# A nanobody against an Actinomycetota Post-SET domain-containing protein

One glutamate stood out in this site on a Post-SET domain-containing protein from Actinomycetota: it projected from a strand, next to an isoleucine, placing charge beside hydrocarbon. An acidic helix and a loop lay nearby. The binder was a 117-residue nanobody. Every structure and binding effect described here was computed, and none was measured.

Target sequence: MGTREERIGKNEALFREVNERIREITTYDEDAEFLCECGDATCTEAIHMTLGEYEGLRADPTHFAVIAGHELPDVEQVILQNDRFAVVEKGIGDATKVALETDPRS

Starting nanobody: QVQLAESGGGLVQPGGSLRLSCSASGGIDRFSVMGWYRQAPGKQRELVASILIIFGSLTNYADSVKGRFTISRDNVEKRVYLEMNNLKPEDTAVYYCNARRRGVQYWGQGTQVTVSS

This is the structural model for those sequences.
């Protein structure tokens, strides 16, 4: 059931929820290893992020952090990047709707 | 309503420099990412540079401007800047400030940059 875009969005939202739990247990001003938030439910890659980078990422529910090469250009666009990860923004469609509806900070 | 205001465009010789500035009504802190796009006559609007607004260490640049352009923000003045160095004729375009929040994009009216000898 559901579209490919919807399934991708649900997978990304699940990784985001796990990362929120990692954030909750991270001591103030420490870095952590977060999960890659790509649409592949089997992804096991980790992203090293500072707390500031992670909080900046979460300020917009349409943004997800992925390992380079894990982005899906037909449903998202890379809008920021560094040597460790890229930030993608969901395009128009079901993936964007899922991202907004499942915002863990809402 | 969101209003973005650009300034700093103009006419410059090849190899010259310009600094663009963008401000937003109500401040920039309500946006997740801001940046600059440009559009030359007959071409599509393209990304030039973008920056994470809350924490300013995360950026992106078009390959054609890497090493020559720098995007930054000033937390006191509540502005985003694009410092453009070693300008080339192919940098001639209207430059637009862009701001993003929750899947919505906002655009300024644009400022002309012309690089000509």
């Amino acid at each position: 059931m559901g579209t490919r875009e919807e399934r991708i969005g649900k997978n990304e939202a699940l990784f985001r929820e796990v990362n929120e739990r990692i954030r909750e247990i991270t001591t103030y001003d420490e870095d952590a290893e977060f999960l890659c938030e790509c649409g592949d439910a089997t992804c096991t890659e980790a992203i090293h992020m500072t707390l500031g980078e992670y909080e900046g990422l979460r300020a917009d529910p349409t943004h997800f952090a992925v390992i380079a090469g894990h982005e899906l250009p037909d449903v998202e666009q890379v809008i920021l990047q560094n040597d460790r990860f890229a930030v993608v923004e969901k395009g128009i469609g079901d993936a964007t709707k899922v991202a907004l509806e499942t915002d863990p900070r809402s | 309503q969101v209003q973005l205001a650009e300034s700093g465009g103009g006419l410059v010789q090849p190899g010259g420099s310009l600094r663009l500035s963008c401000s937003a009504s109500g401040g920039i802190d309500r946006f997740s990412v801001m940046g600059w796009y440009r559009q030359a006559p007959g071409k599509q609007r393209e990304l030039v540079a973008s920056i994470l607004i809350i924490f300013g260490s995360l950026t992106n640049y078009a390959d054609s401007v890497k090493g020559r352009f720098t995007i930054s923000r000033d937390n006191v003045e509540k502005r985003v800047y694009l410092e453009m160095n070693n300008l080339k004729p192919e940098d001639t375009a209207v430059y637009y400030c862009n701001a993003r929040r929750r899947g919505v994009q906002y655009w300024g009216q644009g400022t002309q940059v012309t690089v000509s000898s």

Numbering ran sequentially along each chain, without an antibody scheme. At the start, the binder's Arg100 formed a salt bridge with that glutamate, Glu89. The binder's Ser32 and Arg102 met the target loop around Asp60, while CDR2 stretched from the helix at Gly56 to the strand bearing Ile79, Leu80 and Gln81. Each mutant was built from the running best and compared with it. All mutations were in the binder.

## CDR2 and the charged contacts of CDR3

I54K, at the tip of CDR2, made predicted binding stronger. Isoleucine had rested against the target's Ala59, whereas lysine only brushed Ala59 and Gly56. With no new bond to explain the gain, a polar, positive side chain may simply have suited the edge of an acidic surface. This mutant became the running best.

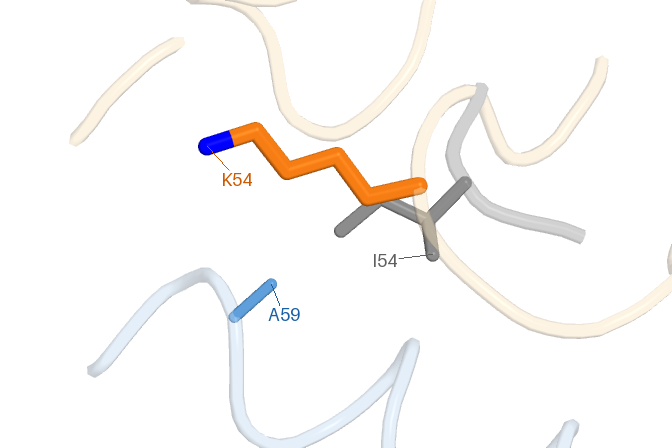
I54K beside Ala59, with the old side chain gray, the new one orange and target residues blue. Each close-up shows one of several predicted models, with close polar atoms joined by dashes; the discussion ignores those that don't recur across predictions.

L58F in CDR2 with R100L in CDR3 scored far below the running best. Leu58 had lain against the target's Leu80, Asn82 and Phe85, and Arg100 had contacted Ile79 and Glu89. The mutant could not be placed reliably. Leucine cannot form a salt bridge and phenylalanine needs more room, so either could have been responsible.

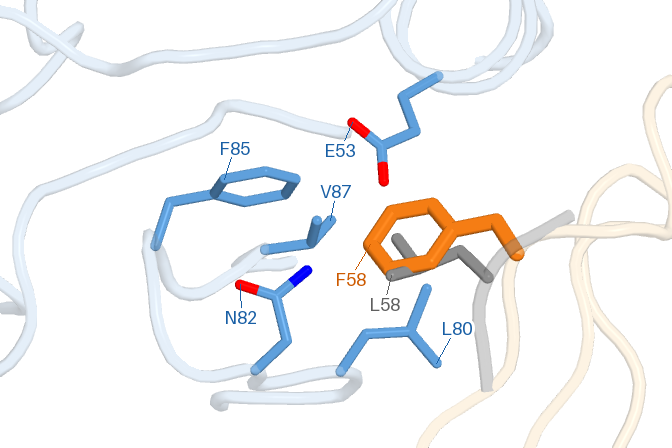
L58F with the target's Glu53, Leu80, Asn82, Phe85 and Val87.

With F55A in CDR2 and G103L in CDR3, computed binding went down. The phenylalanine ring had covered the target's Glu55 and Gly56; alanine touched Glu53 instead. Leucine traded the glycine's backbone hydrogen bond to the target's Thr62 for side-chain contact with Thr62 and Leu100. The binder's Ser32 also lost packing against Asp60. The two mutations' effects could not be separated here.

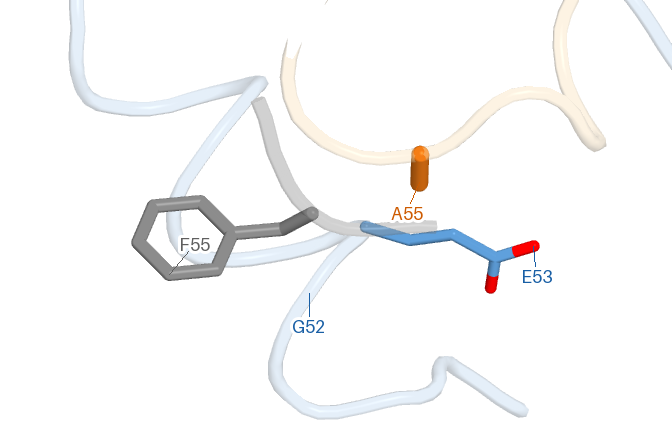
F55A near the target's Gly52 and Glu53, with the old binder laid onto the new pose.

Combining V33T, L58K and R102D, one in each CDR, was expected to hurt greatly. No dependable pose emerged. Val33 and Leu58 had both supplied hydrocarbon to the target's Leu80, and both became more polar. Arg102 had paired with the target's Asp103, so aspartate would have replaced attraction with repulsion. Any of these could have contributed.

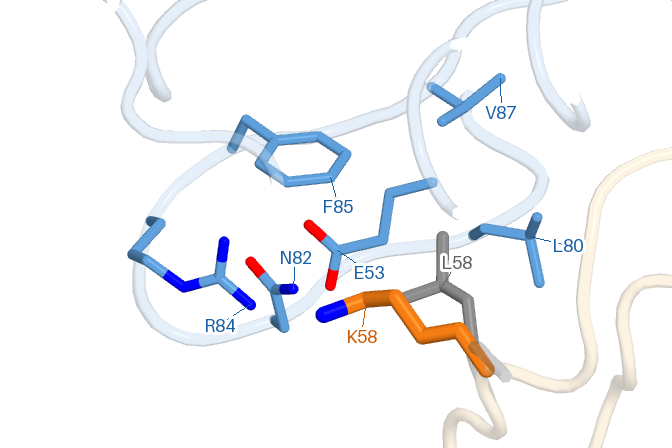
L58K near the target's Leu80, Asn82 and Phe85, with the mutant laid onto the earlier pose.

## Along the target strands

I51W, in CDR2, left predicted binding much weaker. Isoleucine had only grazed the target's Leu80, and tryptophan made no lasting contact. Yet the binder's Val33 lost Ile79 and Leu80, and Leu58 lost Asn82. This position usually points into a nanobody's core, so the large ring probably displaced neighbouring loops.

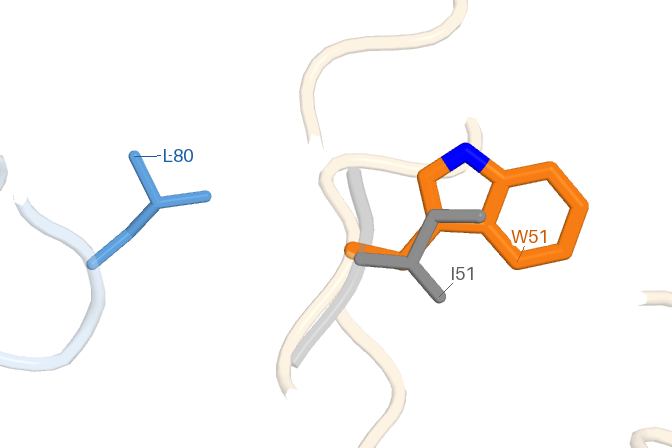
I51W near the target's Leu80.

S50N in CDR2 with V104L in CDR3 scored above the running best, and both were carried forward. Asparagine kept serine's hydrogen bond to the backbone of the target's Ile79, while neither valine nor leucine at 104 held a contact. The binder's Val33 even lost its packing on Ile79. These contacts did not explain the gain.

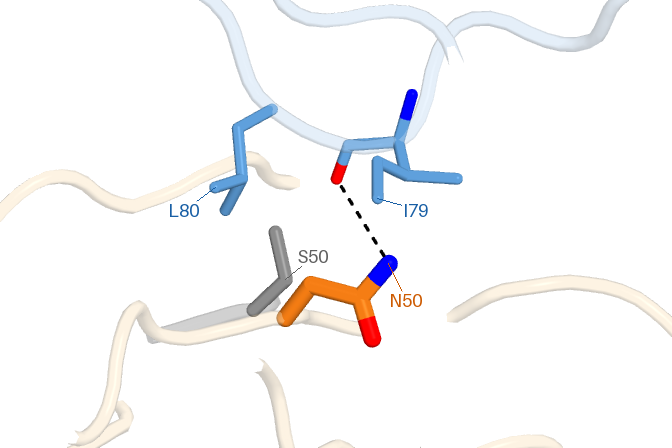
S50N beside the target's Ile79 and Leu80.

Computed binding went down sharply with Q105E, in CDR3. Glutamine had lightly touched the target's Glu89; glutamate kept no contact, and the binder's Val33 came away from Leu80. Since the two side chains are nearly the same shape, repulsion from Glu89 was the likeliest cause.

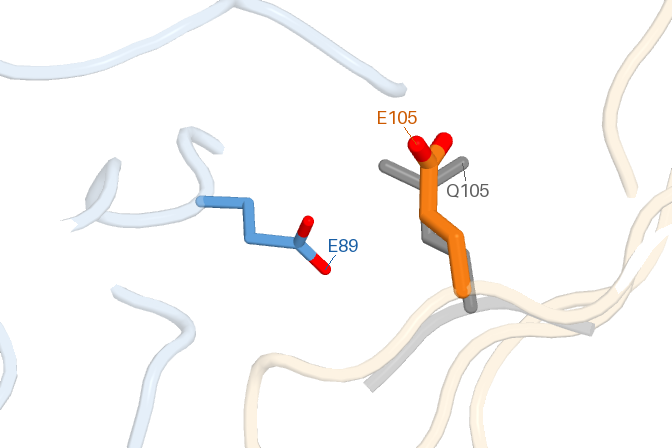
Q105E near the target's Glu89.

## The helix face and the acidic residues beside it

K54S with F55Y, both at the CDR2 tip, was expected to help. Serine, like lysine, made little contact, just skimming the target's Gly56. Tyrosine shifted the ring from Glu55 and Gly56 toward Glu53, kept Gly52, and added a hydrogen bond to Thr50. That bond was a plausible source of the gain, though it was not isolated. The pair entered the running best.

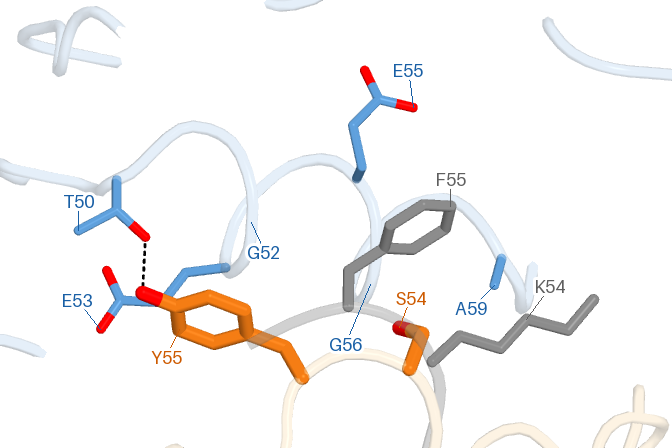
F55Y and K54S along the target's Thr50, Gly52, Glu53 and Gly56.

For N50F in CDR2 with R100M in CDR3, predicted binding was far weaker. No trustworthy arrangement of the complex was found. Phenylalanine lacked the polar group that had bonded to the target's Ile79 backbone, and methionine offered length but no charge for Glu89. Two polar links were thus removed at once.

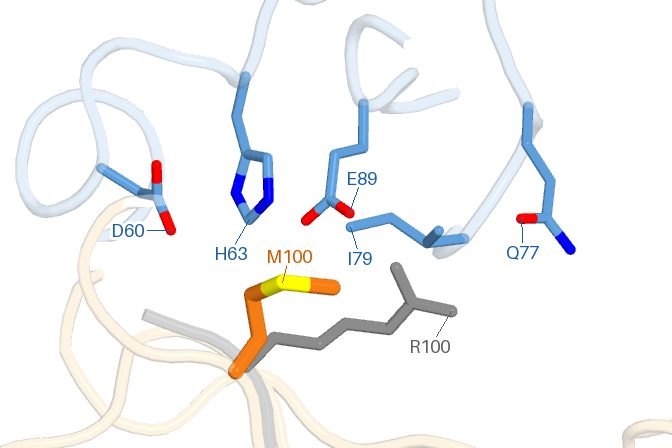
R100M near the target's Ile79 and Glu89, with the mutant laid onto the earlier pose.

S32D in CDR1 and L52Y in CDR2 together drove computed binding far down. Serine had hydrogen-bonded to the target's Asp60, whereas aspartate set one negative charge against another. Tyrosine kept leucine's contacts with Gly56 and Leu80, but the binder's Tyr55 lost its bond to Thr50 and Val33 lost Leu80. Repulsion was the clearer suspect, although the added bulk may also have mattered.

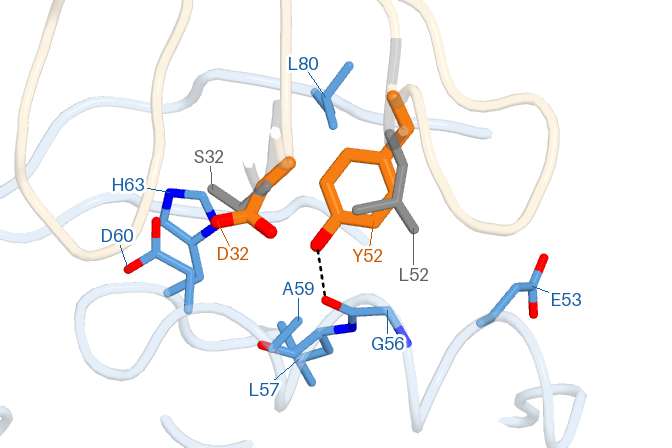
L52Y and S32D with the target's Gly56, Asp60 and Leu80.

R100K, in CDR3, scored far below the running best. Lysine retained both the packing and the salt bridge with the target's Ile79 and Glu89. Elsewhere, the binder's Ser32 lost Asp60 and Tyr55 lost its bond to Thr50, while Gly103 and Gln105 gained hydrogen bonds to Asp60 and Glu89. Charge alone was evidently insufficient; arginine's longer reach and flat guanidinium group may have kept the surrounding loops in register.

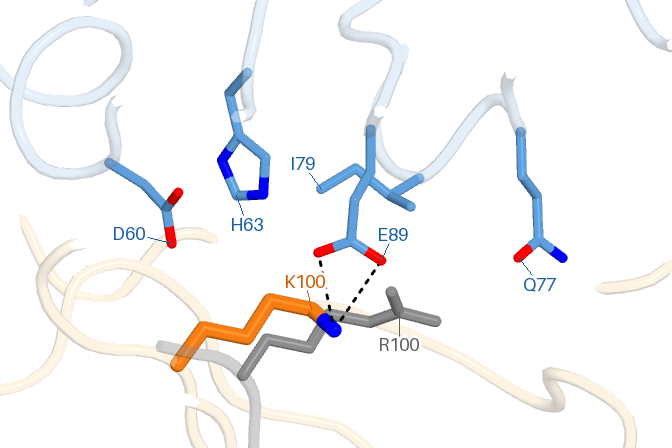
R100K among the target's Asp60, His63, Ile79 and Glu89.

L52N, K54S's reversal S54K, and Y55N, all in CDR2, made predicted binding stronger. Asn52 gave up leucine's contact with the target's Leu80 but hydrogen-bonded to the Gly56 backbone. Asn55 exchanged tyrosine's bond to Thr50 for one to the Gly52 backbone, and Lys54 lay against Glu55 and Gly56. The binder's Leu58 moved from Leu80 and Asn82 to Glu53. Glycines leave a helix backbone accessible, which probably suited the small amides. All three mutations were kept, with the credit shared.

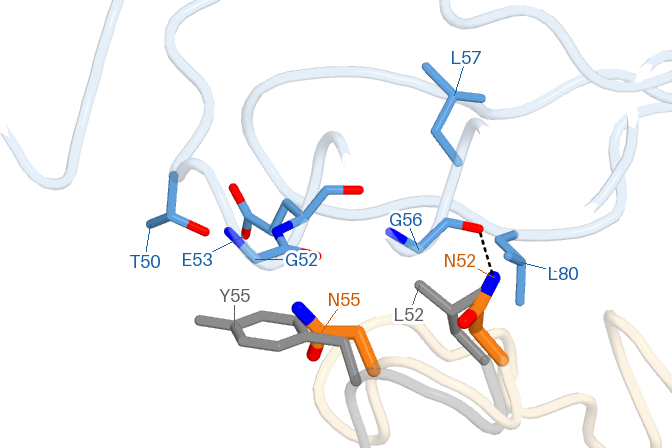
L52N and Y55N facing the target's Gly52, Glu53 and Gly56.

## The flanks of CDR2

The CDR2 combination I51N, S57K and L58T was expected to hurt badly. Asn51 remained barely in reach of the target's Leu80, and Lys57 lost serine's faint contact with Glu53. Thr58 touched Leu80 in place of Glu53 and Phe85, and the binder's Asn55 lost its backbone partner. Making two hydrophobic positions polar may have unsettled the loop.

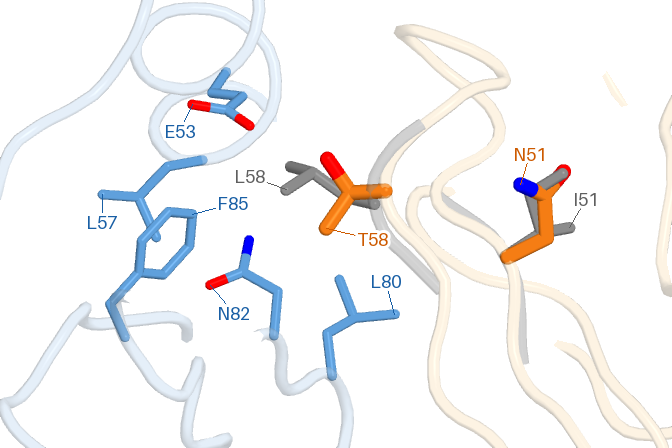
L58T and I51N near the target's Glu53, Leu80 and Phe85.

With N52S and L58I, again in CDR2, computed binding went down steeply. Serine lost asparagine's hydrogen bond to the target's Gly56 and only grazed Leu80. Isoleucine added Leu80 and Val87 to leucine's contacts, but the pose shifted and the binder's Ser32 left Ala59 and Asp60. The extra hydrophobic contact apparently did not make up for the lost hydrogen bonds.

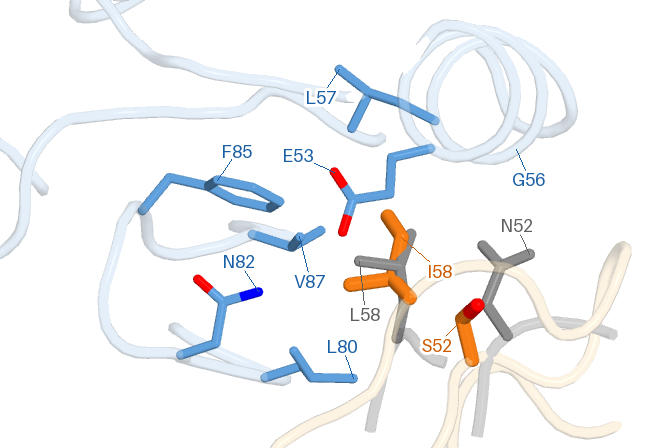
L58I and N52S with the target's Glu53, Gly56, Leu80, Phe85 and Val87.

## The CDR3 turn, the strand edge and the CDR2 tip

G103K, in CDR3, scored below the running best. Glycine had sat lightly against the target's Asp60, Thr62 and Glu89. Lysine reached Leu100 instead and formed no salt bridge. Together with the earlier mutant containing leucine here, this suggested that the turn favored glycine's small size or flexibility.

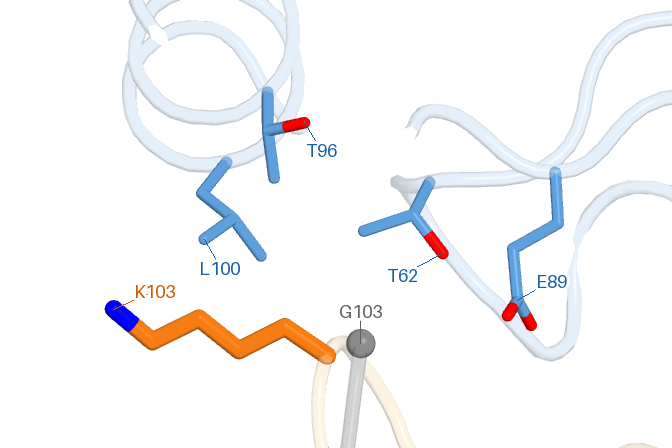
G103K near the target's Thr62, Glu89, Thr96 and Leu100.

V33I in CDR1 with N50T in CDR2 left predicted binding much weaker. Valine had fitted against the target's Leu80, and asparagine had bonded to the Ile79 backbone. The mutant's position was too uncertain to assign contacts. An extra carbon at 33 or a branched side chain at 50 might have crowded the strand.

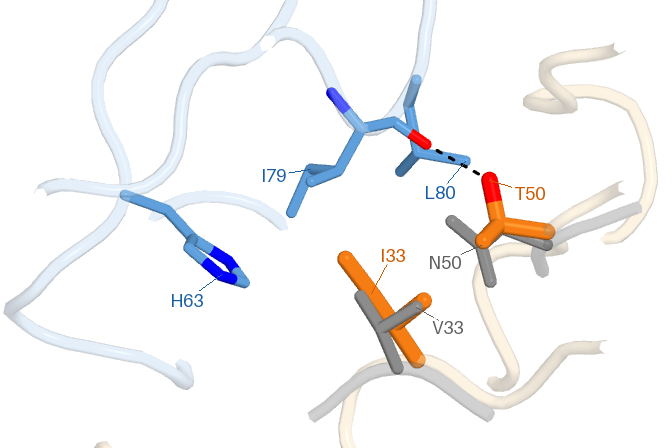
V33I and N50T beside the target's His63, Ile79 and Leu80.

N55A, at the CDR2 tip, left computed binding about level. Alanine lost the hydrogen bond to the target's Gly52 and only brushed Gly52, Glu53 and Gly56. That bond therefore seemed dispensable, perhaps because water could replace it. The running best kept Asn55.

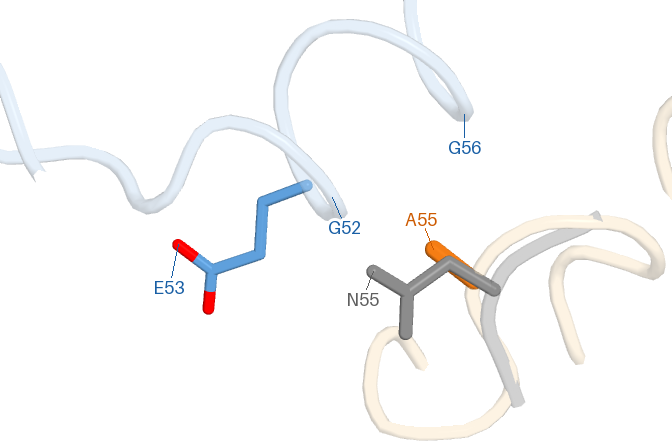
N55A facing the target's Gly52, Glu53 and Gly56.

S57N, in CDR2, scored about the same as the running best. Serine had scarcely reached the target's Glu53, and asparagine made no persistent contact, consistent with a position facing mostly solvent. Ser57 was retained.

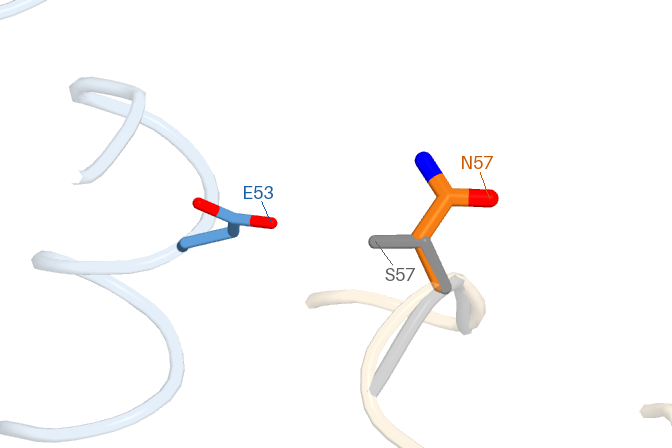
S57N near the target's Glu53.

## What the target asked of a binder

The best design overall was the running best established by L52N, S54K and Y55N. It differed from the start by S50N, L52N, I54K, F55N and V104L. Its predicted binding was far stronger, and its interface was modelled with confidence.

Final nanobody: QVQLAESGGGLVQPGGSLRLSCSASGGIDRFSVMGWYRQAPGKQRELVANINIKNGSLTNYADSVKGRFTISRDNVEKRVYLEMNNLKPEDTAVYYCNARRRGLQYWGQGTQVTVSS

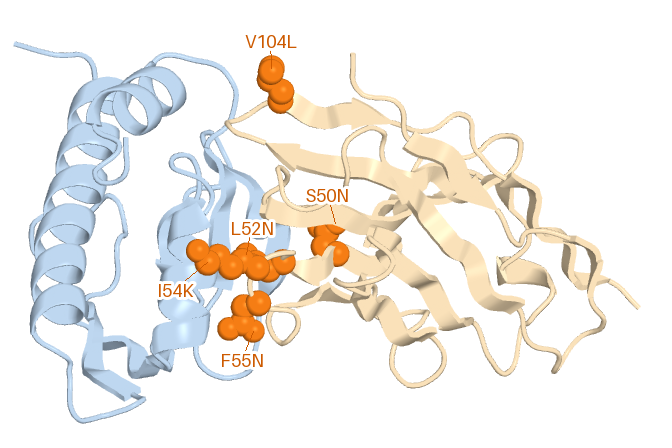
The final complex, with the target pale blue, the binder pale orange and side chains that differ from the start as orange spheres.

The predictions favored arginine at binder position 100 against the target's Glu89, where even lysine fell short. They also favored designs retaining Ser32 at the target's Asp60 and Arg102 at its Asp103. Along the strand, the binder's Asn50 bonded to the Ile79 backbone, Val33 covered Leu80 and Leu58 met Phe85, while Thr59 and Asn60, never varied, held Gln81. Against the helix, the favored binder combined Asn52, bonded to the Gly56 backbone, with a polar residue such as Lys54. Positions 55 and 57 tolerated the small substitutions tried singly.

The predictions disfavored negative charge near the target's acids, most clearly at binder position 105 and probably at 32 and 102. They also disfavored a large ring at 51 and long side chains in place of Gly103. Changes at 33 and 58 scored poorly too, although always alongside other mutations, making Val33 and Leu58 the cautious choices.